Mutating a minibinder against a Burkholderiaceae helix-turn-helix protein

The target was a helix-turn-helix domain-containing protein from Burkholderiaceae.

Target sequence: MALEPEQAVGEVLRSLRRRKGLPQEALAHAADMERNYVSLIELGRHSPSVRVIWKICAALEVTPSAFLAAAEARLGEHAKRTSASD

Starting binder sequence: PNFPLGGPMTPEEIEEAYRYAAERVEEYASGRREPSLEEVVYVFQLIDPIAEQSPALAGLALRVLRVAMEVLEKFPKLYEETAEALDALGV

The two are predicted to dock like this:
Amino acid sequence: MALEPEQAVGEVLRSLRRRKGLPQEALAHAADMERNYVSLIELGRHSPSVRVIWKICAALEVTPSAFLAAAEARLGEHAKRTSASD
Amino acid sequence: PNFPLGGPMTPEEIEEAYRYAAERVEEYASGRREPSLEEVVYVFQLIDPIAEQSPALAGLALRVLRVAMEVLEKFPKLYEETAEALDALGV
Repeated sequence: MALEPEQAVGEVLRSLRRRKGLPQEALAHAADMERNYVSLIELGRHSPSVRVIWKICAALEVTPSAFLAAAEARLGEHAKRTSASD
Repeated sequence: PNFPLGGPMTPEEIEEAYRYAAERVEEYASGRREPSLEEVVYVFQLIDPIAEQSPALAGLALRVLRVAMEVLEKFPKLYEETAEALDALGV
């Protein structure tokens, strides 16, 4: 099963948040949004707007391009793993 | 270019939209073209339809988004203006 871009974004968000030691509620407050919304993004159930990506990245202290590059890397690694098991 | 932003696109329209957006961000990144608010907003408007309507191009659309962000990070005023415009458009 292929990894969707929304899922890759959510995985990166969770990874970076946990690396900073932040609970979802702390990130949500720093990014001026609801904790439930952060949860939906992390689960890959909601595609964040460009504006939301910018707010999250500011709170995580990463550039949006670095955040998205990490998501691209997860898509590439998942596709490679899927192809290898064929 | 006049892609149907609010409705379904044919496979050919999707590929052309991808090619347009990808070429435009590469031109900005290489310095061959100066980014403008109108053009950048249009590129961002194309990304979601491409990704939503073509699973095959969704990963490549994410790459276009990343390059577009890299470009905007070099132009802080344009960055903020683009954010405001996209927010107003619901993108």

All structures and binding effects described here were computed, and none was measured.

Trial 1 put phenylalanine in place of Tyr79, in the binder's fourth helix. Relative to the starting design, which served as the first baseline, this did essentially nothing to predicted binding. The tyrosine had rested against target Trp54 and hydrogen-bonded to it. Phenylalanine, lacking the hydroxyl, lost the bond but kept the packing, which suggested that the bond contributed little. Tyr79 was retained.

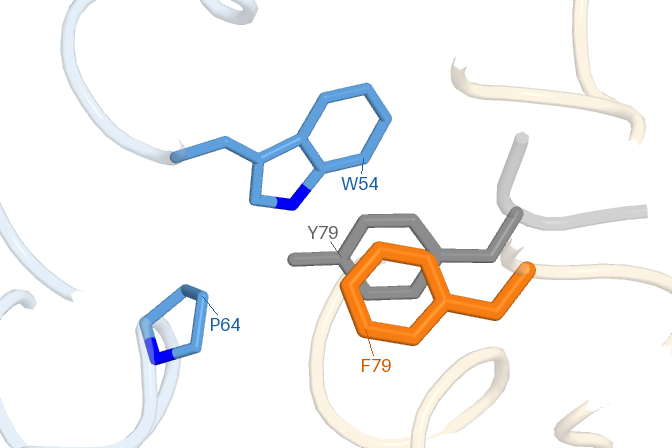
Phenylalanine in place of binder Tyr79 near target Trp54 and Pro64, with the old side chain gray, the new one orange and target residues blue. In every panel, a dashed line is a polar contact in that particular model; the discussion ignores those that don't recur across predictions.

Trial 2 put glycine in place of Ala83, also in the binder's fourth helix. Once this mutation was made, the predicted interaction was strengthened. Alanine had sat against target Trp54, whereas glycine only grazed that residue and Arg51. Elsewhere, binder Ile47 reached target Val50, and binder Asp48 met target Ser49 and hydrogen-bonded to the Val50 backbone, while binder Met69 and Leu86 came off Val50. Removing the methyl group may have let the binder settle with its second helix better engaged. This variant became the baseline.

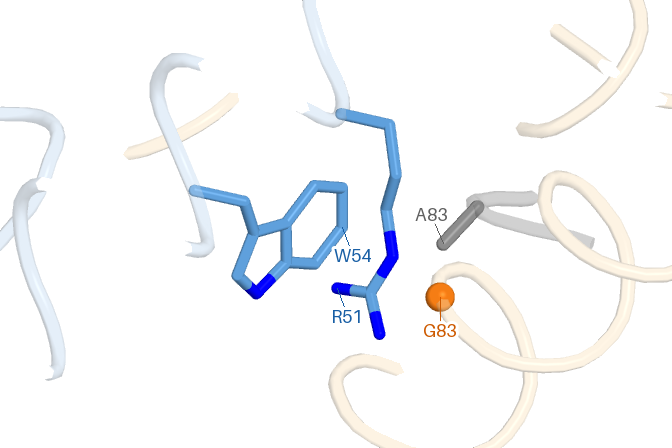
Glycine in place of binder Ala83, with target Arg51 and Trp54.

Trial 3 put serine in place of Arg66, in the binder's third helix. I called it a loser for predicted binding. Arginine had stretched across target Ser65, Leu68, Ala69 and Glu72, forming a salt bridge with the glutamate. Serine reached only Leu68. Binder Met69 also picked up that leucine, but apparently could not make up for the surface left uncovered. Arg66 stayed.

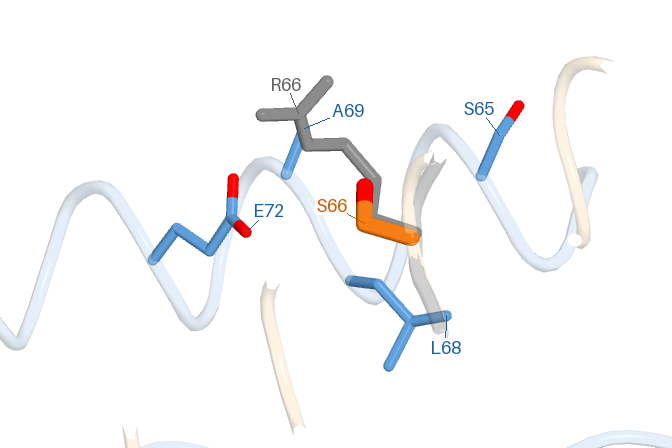
Serine in place of binder Arg66, with target Ser65, Leu68, Ala69 and Glu72.

Trial 4 tested valine in place of Leu62, in the binder's third helix. Its effect on computed binding, relative to the baseline, was negligible. Leucine had lain against target Leu68, Ala71 and Glu72, and the shorter valine merely brushed target Pro5, Leu68 and Glu72. The looser fit carried no clear cost, so leucine may have been gaining little from this patch. The baseline was unchanged.

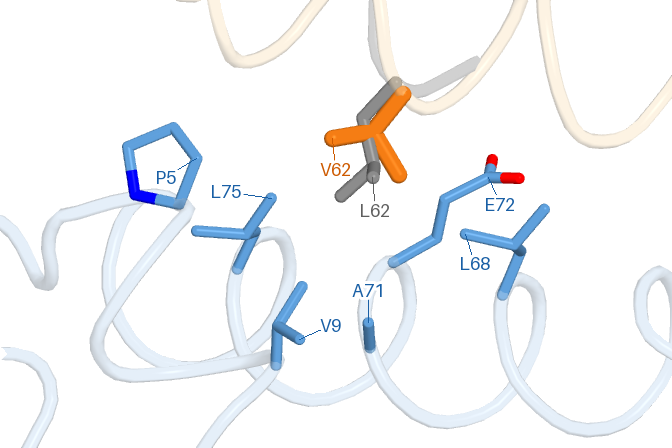
Valine in place of binder Leu62, with target Pro5, Val9, Leu68, Ala71, Glu72 and Leu75.

Trial 5 put tryptophan in place of Asp48, in the binder's second helix. With this mutation, the modelled interaction was undermined. Aspartate had contacted target Ser49 and Val50 and hydrogen-bonded to the Val50 backbone. Tryptophan still touched both and added target Ile53, but the bond was gone. Binder Ile47 and Leu65 also lost target Val50, and Leu65 lost target Leu68. New contacts from binder Leu62 to target Leu75 and binder Met69 to target Leu68 did not compensate. The bulky ring probably disturbed the surrounding fit, and Asp48 was kept.

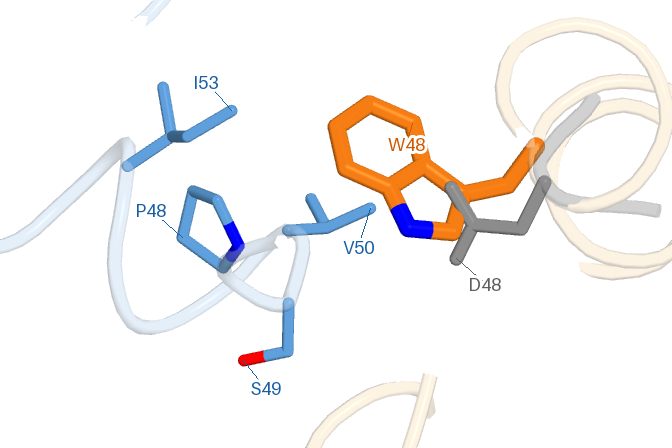
Tryptophan in place of binder Asp48, with the old binder laid onto the new pose beside target Pro48, Ser49, Val50 and Ile53.

Trial 6 introduced tryptophan in place of Glu73, in the binder's third helix. I counted it as a loss for predicted binding. Glutamate had leaned on target Thr63 and hydrogen-bonded to both the backbone and side chain of target Ser65. Tryptophan, with no oxygen to accept those bonds, kept only the Thr63 contact. Binder Leu62 also shifted from target Ala71 and Glu72 to Pro5 and Val9. The missing polar anchor seemed the likeliest cause, and the mutation was dropped.

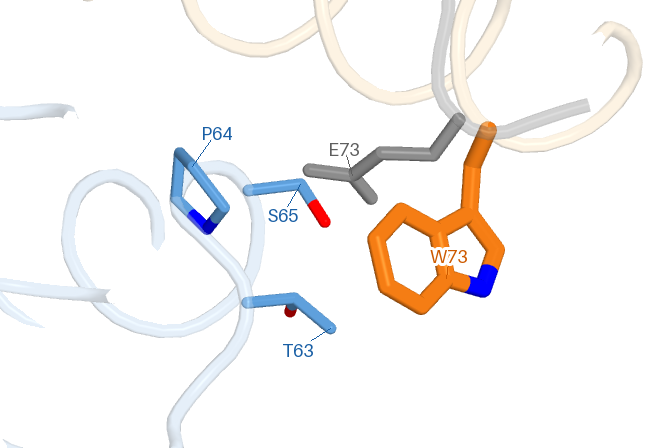
Tryptophan in place of binder Glu73, with target Thr63, Pro64 and Ser65.

Trial 7 put arginine in place of binder Glu73. What this variant did to predicted binding, relative to the baseline, was reduce it. Arginine only skimmed target Ser65, giving up the hydrogen bonds there and the contact with target Thr63, and binder Leu62 shifted as in the previous trial. Arginine is long and polar, but its side chain donates hydrogen bonds, a poor match for a backbone amide NH that needs an acceptor. Glu73 stayed.

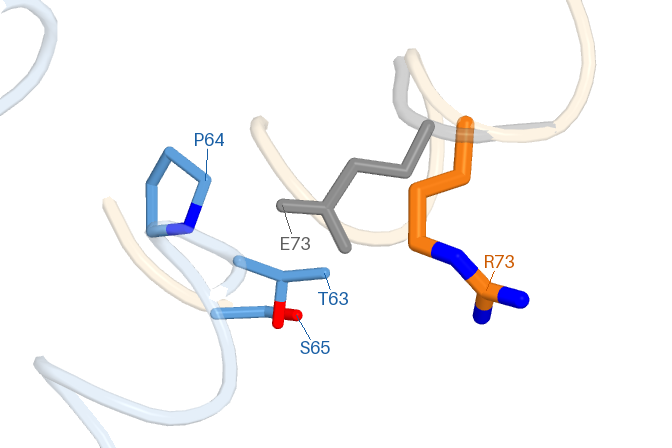
Arginine in place of binder Glu73, with target Thr63, Pro64 and Ser65.

Trial 8 tested glutamine in place of Arg66, in the binder's third helix. Once it was made, the computed interaction was preserved at about the baseline level. Glutamine still covered target Leu68, Ala69 and Glu72, although the salt bridge disappeared and neither it nor binder Glu70 now contacted target Ser65. Set beside the serine result, this suggested that a long side chain lying across the target helix mattered more than its charge. Without a gain, the baseline kept Arg66.

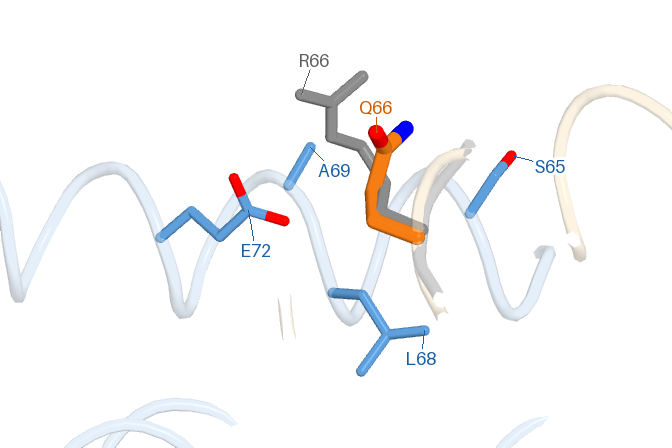
Glutamine in place of binder Arg66, with target Ser65, Leu68, Ala69 and Glu72.

Trial 9 put tryptophan in place of Tyr79, in the binder's fourth helix. I called it neutral for predicted binding. The larger ring stayed against target Trp54 and extended to target Pro64, but lacked tyrosine's hydrogen bond to Trp54. Together with phenylalanine, it indicated that this position tolerated different aromatic rings about equally. It was not carried forward.

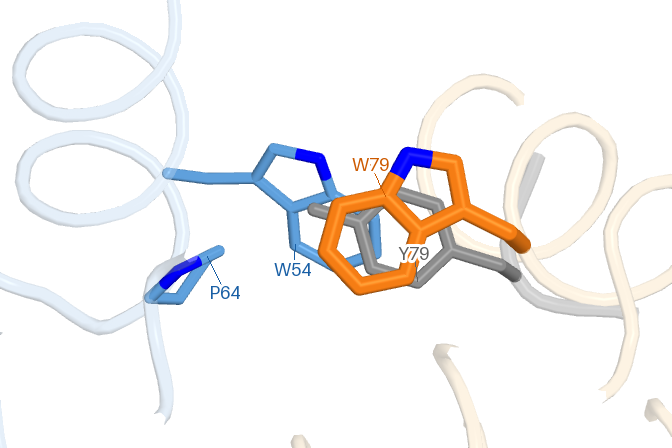
Tryptophan in place of binder Tyr79, with target Trp54 and Pro64.

Trial 10 introduced tryptophan in place of Asp87, further along the binder's fourth helix. Compared with the baseline, it did next to nothing to modelled binding. Aspartate had touched target Arg51 and formed a salt bridge with it, while tryptophan lay against target Arg51 and Lys55. Aromatic rings can pack well along such long, positively charged side chains, which may have offset the lost charge pair. Asp87 remained.

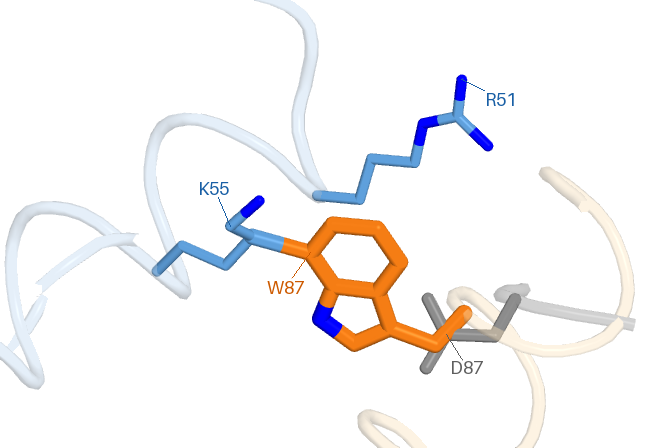
Tryptophan in place of binder Asp87, with target Arg51 and Lys55.

Trial 11 put alanine in place of Leu72, in the binder's third helix. After this mutation, the predicted interaction held about level with the baseline. Leucine had made only glancing contact with target Trp54, and alanine had no consistent contact with the target. There seemed to be little packing to lose, and alanine suits a helix well. The baseline kept Leu72.

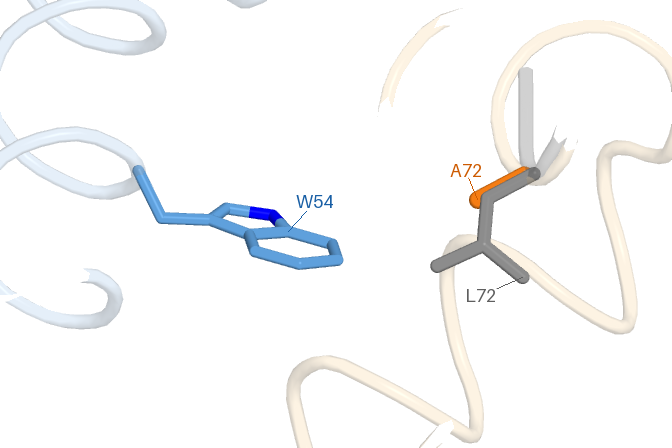
Alanine in place of binder Leu72, with target Trp54.

Trial 12 tested threonine in place of the neighbouring binder residue, Glu73. I judged it a loser for computed binding. Threonine made no lasting target contact, so the packing against target Thr63 and the hydrogen bonds to target Ser65 were lost. Binder Leu62 traded target Ala71 for Pro5. A hydroxyl can accept a hydrogen bond, but this one presumably sat on too short a side chain. Every replacement tried for Glu73 had lost the Ser65 bonds, and the glutamate stayed.

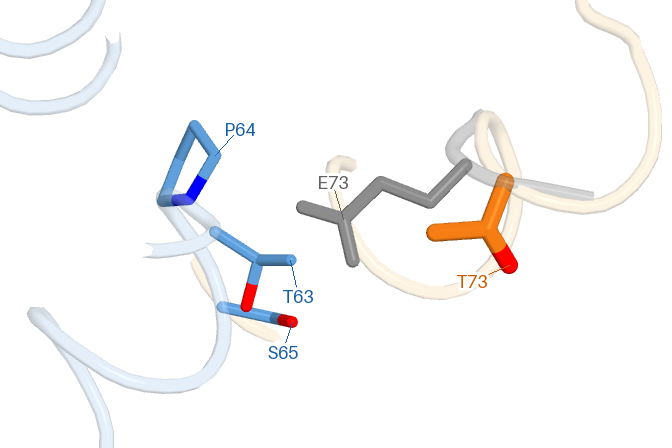
Threonine in place of binder Glu73, with target Thr63, Pro64 and Ser65.

Trial 13 put threonine in place of Arg66, in the binder's third helix. Its effect was to reduce predicted binding relative to the baseline. Threonine kept target Leu68, Ala69 and Glu72, exchanged the Glu72 salt bridge for a hydrogen bond, and lost target Ser65. Binder Met69 gained target Leu68. These contacts resembled those of the tolerated glutamine and did not explain the decline. One possibility was that threonine, like serine, suited the helix less well than arginine or glutamine. Arg66 was retained.

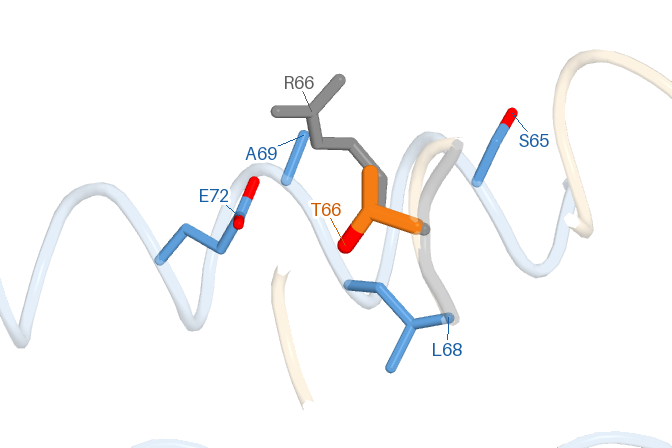
Threonine in place of binder Arg66, with target Ser65, Leu68, Ala69 and Glu72.

Trial 14 introduced methionine in place of Leu62, in the binder's third helix. Once this mutation was made, the modelled interaction was strengthened. Methionine kept leucine's contacts with target Ala71 and Glu72, let go of target Leu68, and reached target Pro5 and Leu75. Its longer, flexible side chain appeared to span this largely nonpolar patch better than the branched leucine or valine. The new baseline carried Met62 along with Gly83.

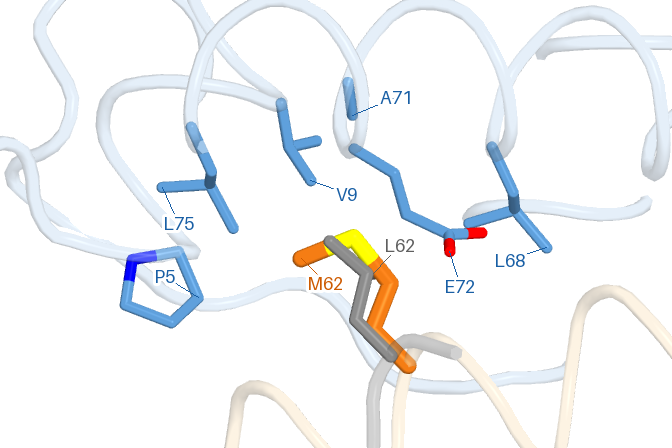
Methionine in place of binder Leu62, with target Pro5, Val9, Leu68, Ala71, Glu72 and Leu75.

Trial 15 put leucine in place of Phe44, in the binder's second helix. I called it a winner for predicted binding. Phenylalanine had contacted target Val50 and Trp54, and leucine retained only Trp54. A smaller hydrophobic side chain may have fitted more comfortably beside the target's large indole ring, though the contacts alone did not account for the gain. Leu44 joined Met62 and Gly83 in the baseline.

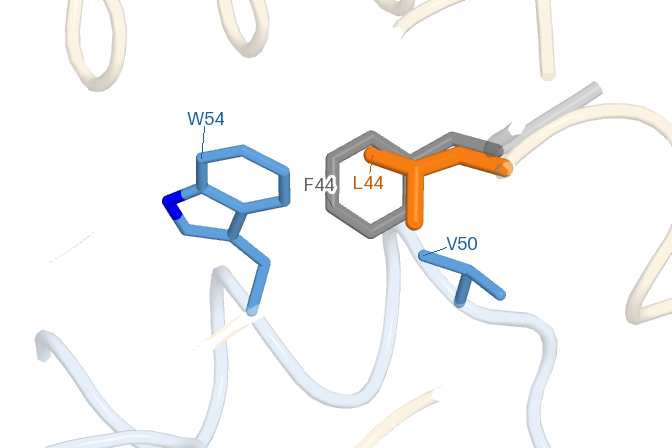
Leucine in place of binder Phe44, with target Val50 and Trp54.

Trial 16 tested serine in place of Asp48, in the binder's second helix. Relative to the baseline, this variant lowered computed binding. Serine kept the contact with target Ser49 and the hydrogen bond to the target Val50 backbone, but no longer packed against Val50. The backbone of binder Val91 gained a hydrogen bond to Ser49. Tryptophan had kept the Val50 packing without the bond, and serine did the reverse, so aspartate's advantage may have lain in providing both, or in its charge. Asp48 stayed.

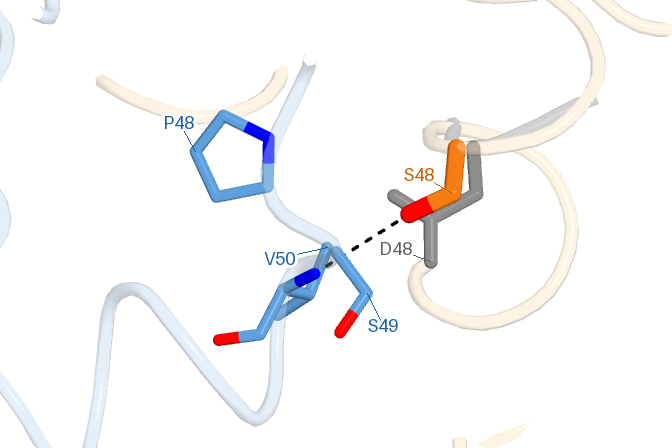
Serine in place of binder Asp48, with target Pro48, Ser49 and Val50.

Trial 17 put glycine in place of Leu72, in the binder's third helix. With this mutation, the predicted interaction was severely undermined. In this baseline leucine rested against target Trp54, and glycine made no persistent target contact. Alanine had also lacked contact without a penalty, though in an earlier baseline where leucine hardly reached Trp54. Glycine's flexibility may have destabilized the helix, and the Trp54 contact may also have grown in importance. The trials could not separate these explanations, and Leu72 was kept.

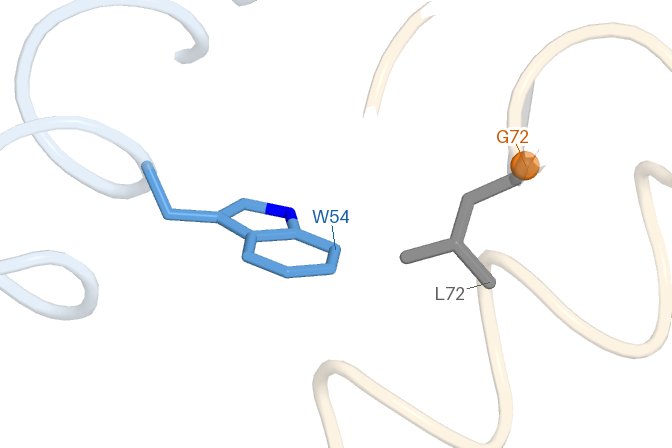
Glycine in place of binder Leu72, with target Trp54.

Trial 18 introduced valine in place of Thr82, in the binder's fourth helix. I rated it neutral for predicted binding. Both side chains sat against target Trp54. Valine has nearly the shape of threonine, with a methyl for the hydroxyl, so the polarity of that group seemed to matter little here. Thr82 remained.

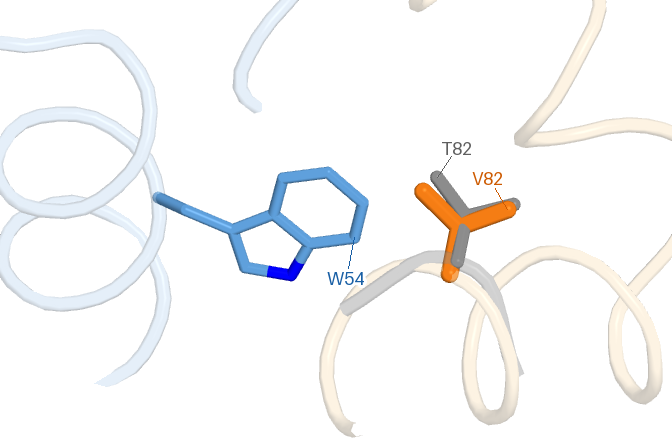
Valine in place of binder Thr82, with target Trp54.

The best design overall came from trial 15 and combined leucine in place of Phe44, methionine in place of Leu62 and glycine in place of Ala83. It was predicted to bind far better than the starting design, and its interface was modelled with confidence.

Final binder sequence: PNFPLGGPMTPEEIEEAYRYAAERVEEYASGRREPSLEEVVYVLQLIDPIAEQSPALAGLAMRVLRVAMEVLEKFPKLYEETGEALDALGV

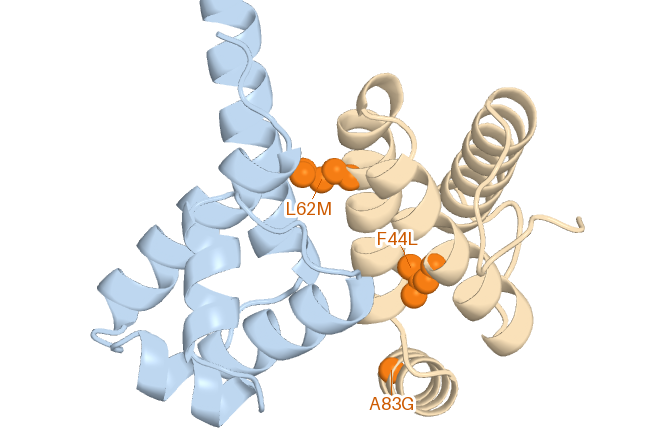
The whole final complex, with the target pale blue, the binder pale orange and the side chains that differ from the start as orange spheres.

The predictions favored a binder that surrounded target Trp54 and Val50 with mostly nonpolar side chains. Binder Leu44, Met69, Leu72, Tyr79, Thr82 and Leu86 gathered around the tryptophan, while binder Ile47 and Leu65 covered the valine. Size mattered by position: leucine beat phenylalanine at binder position 44 and glycine beat alanine at 83, while position 79 accepted each aromatic ring tried and 82 took threonine or valine. At binder position 62, the preference was for a flexible methionine reaching target Pro5 and Leu75.

Among the binder's polar residues, the predictions favored Asp48 against the backbone of target Val50, Glu73 hydrogen-bonded to target Ser65, and a long arginine or glutamine at position 66 across target Leu68, Ala69 and Glu72. The salt bridges to target Glu72 and Arg51 each appeared replaceable by suitable packing. In the binder, the predictions argued against tryptophan or serine at 48, serine or threonine at 66, glycine at 72, and side chains at 73 that gave up the hydrogen bonds to target Ser65.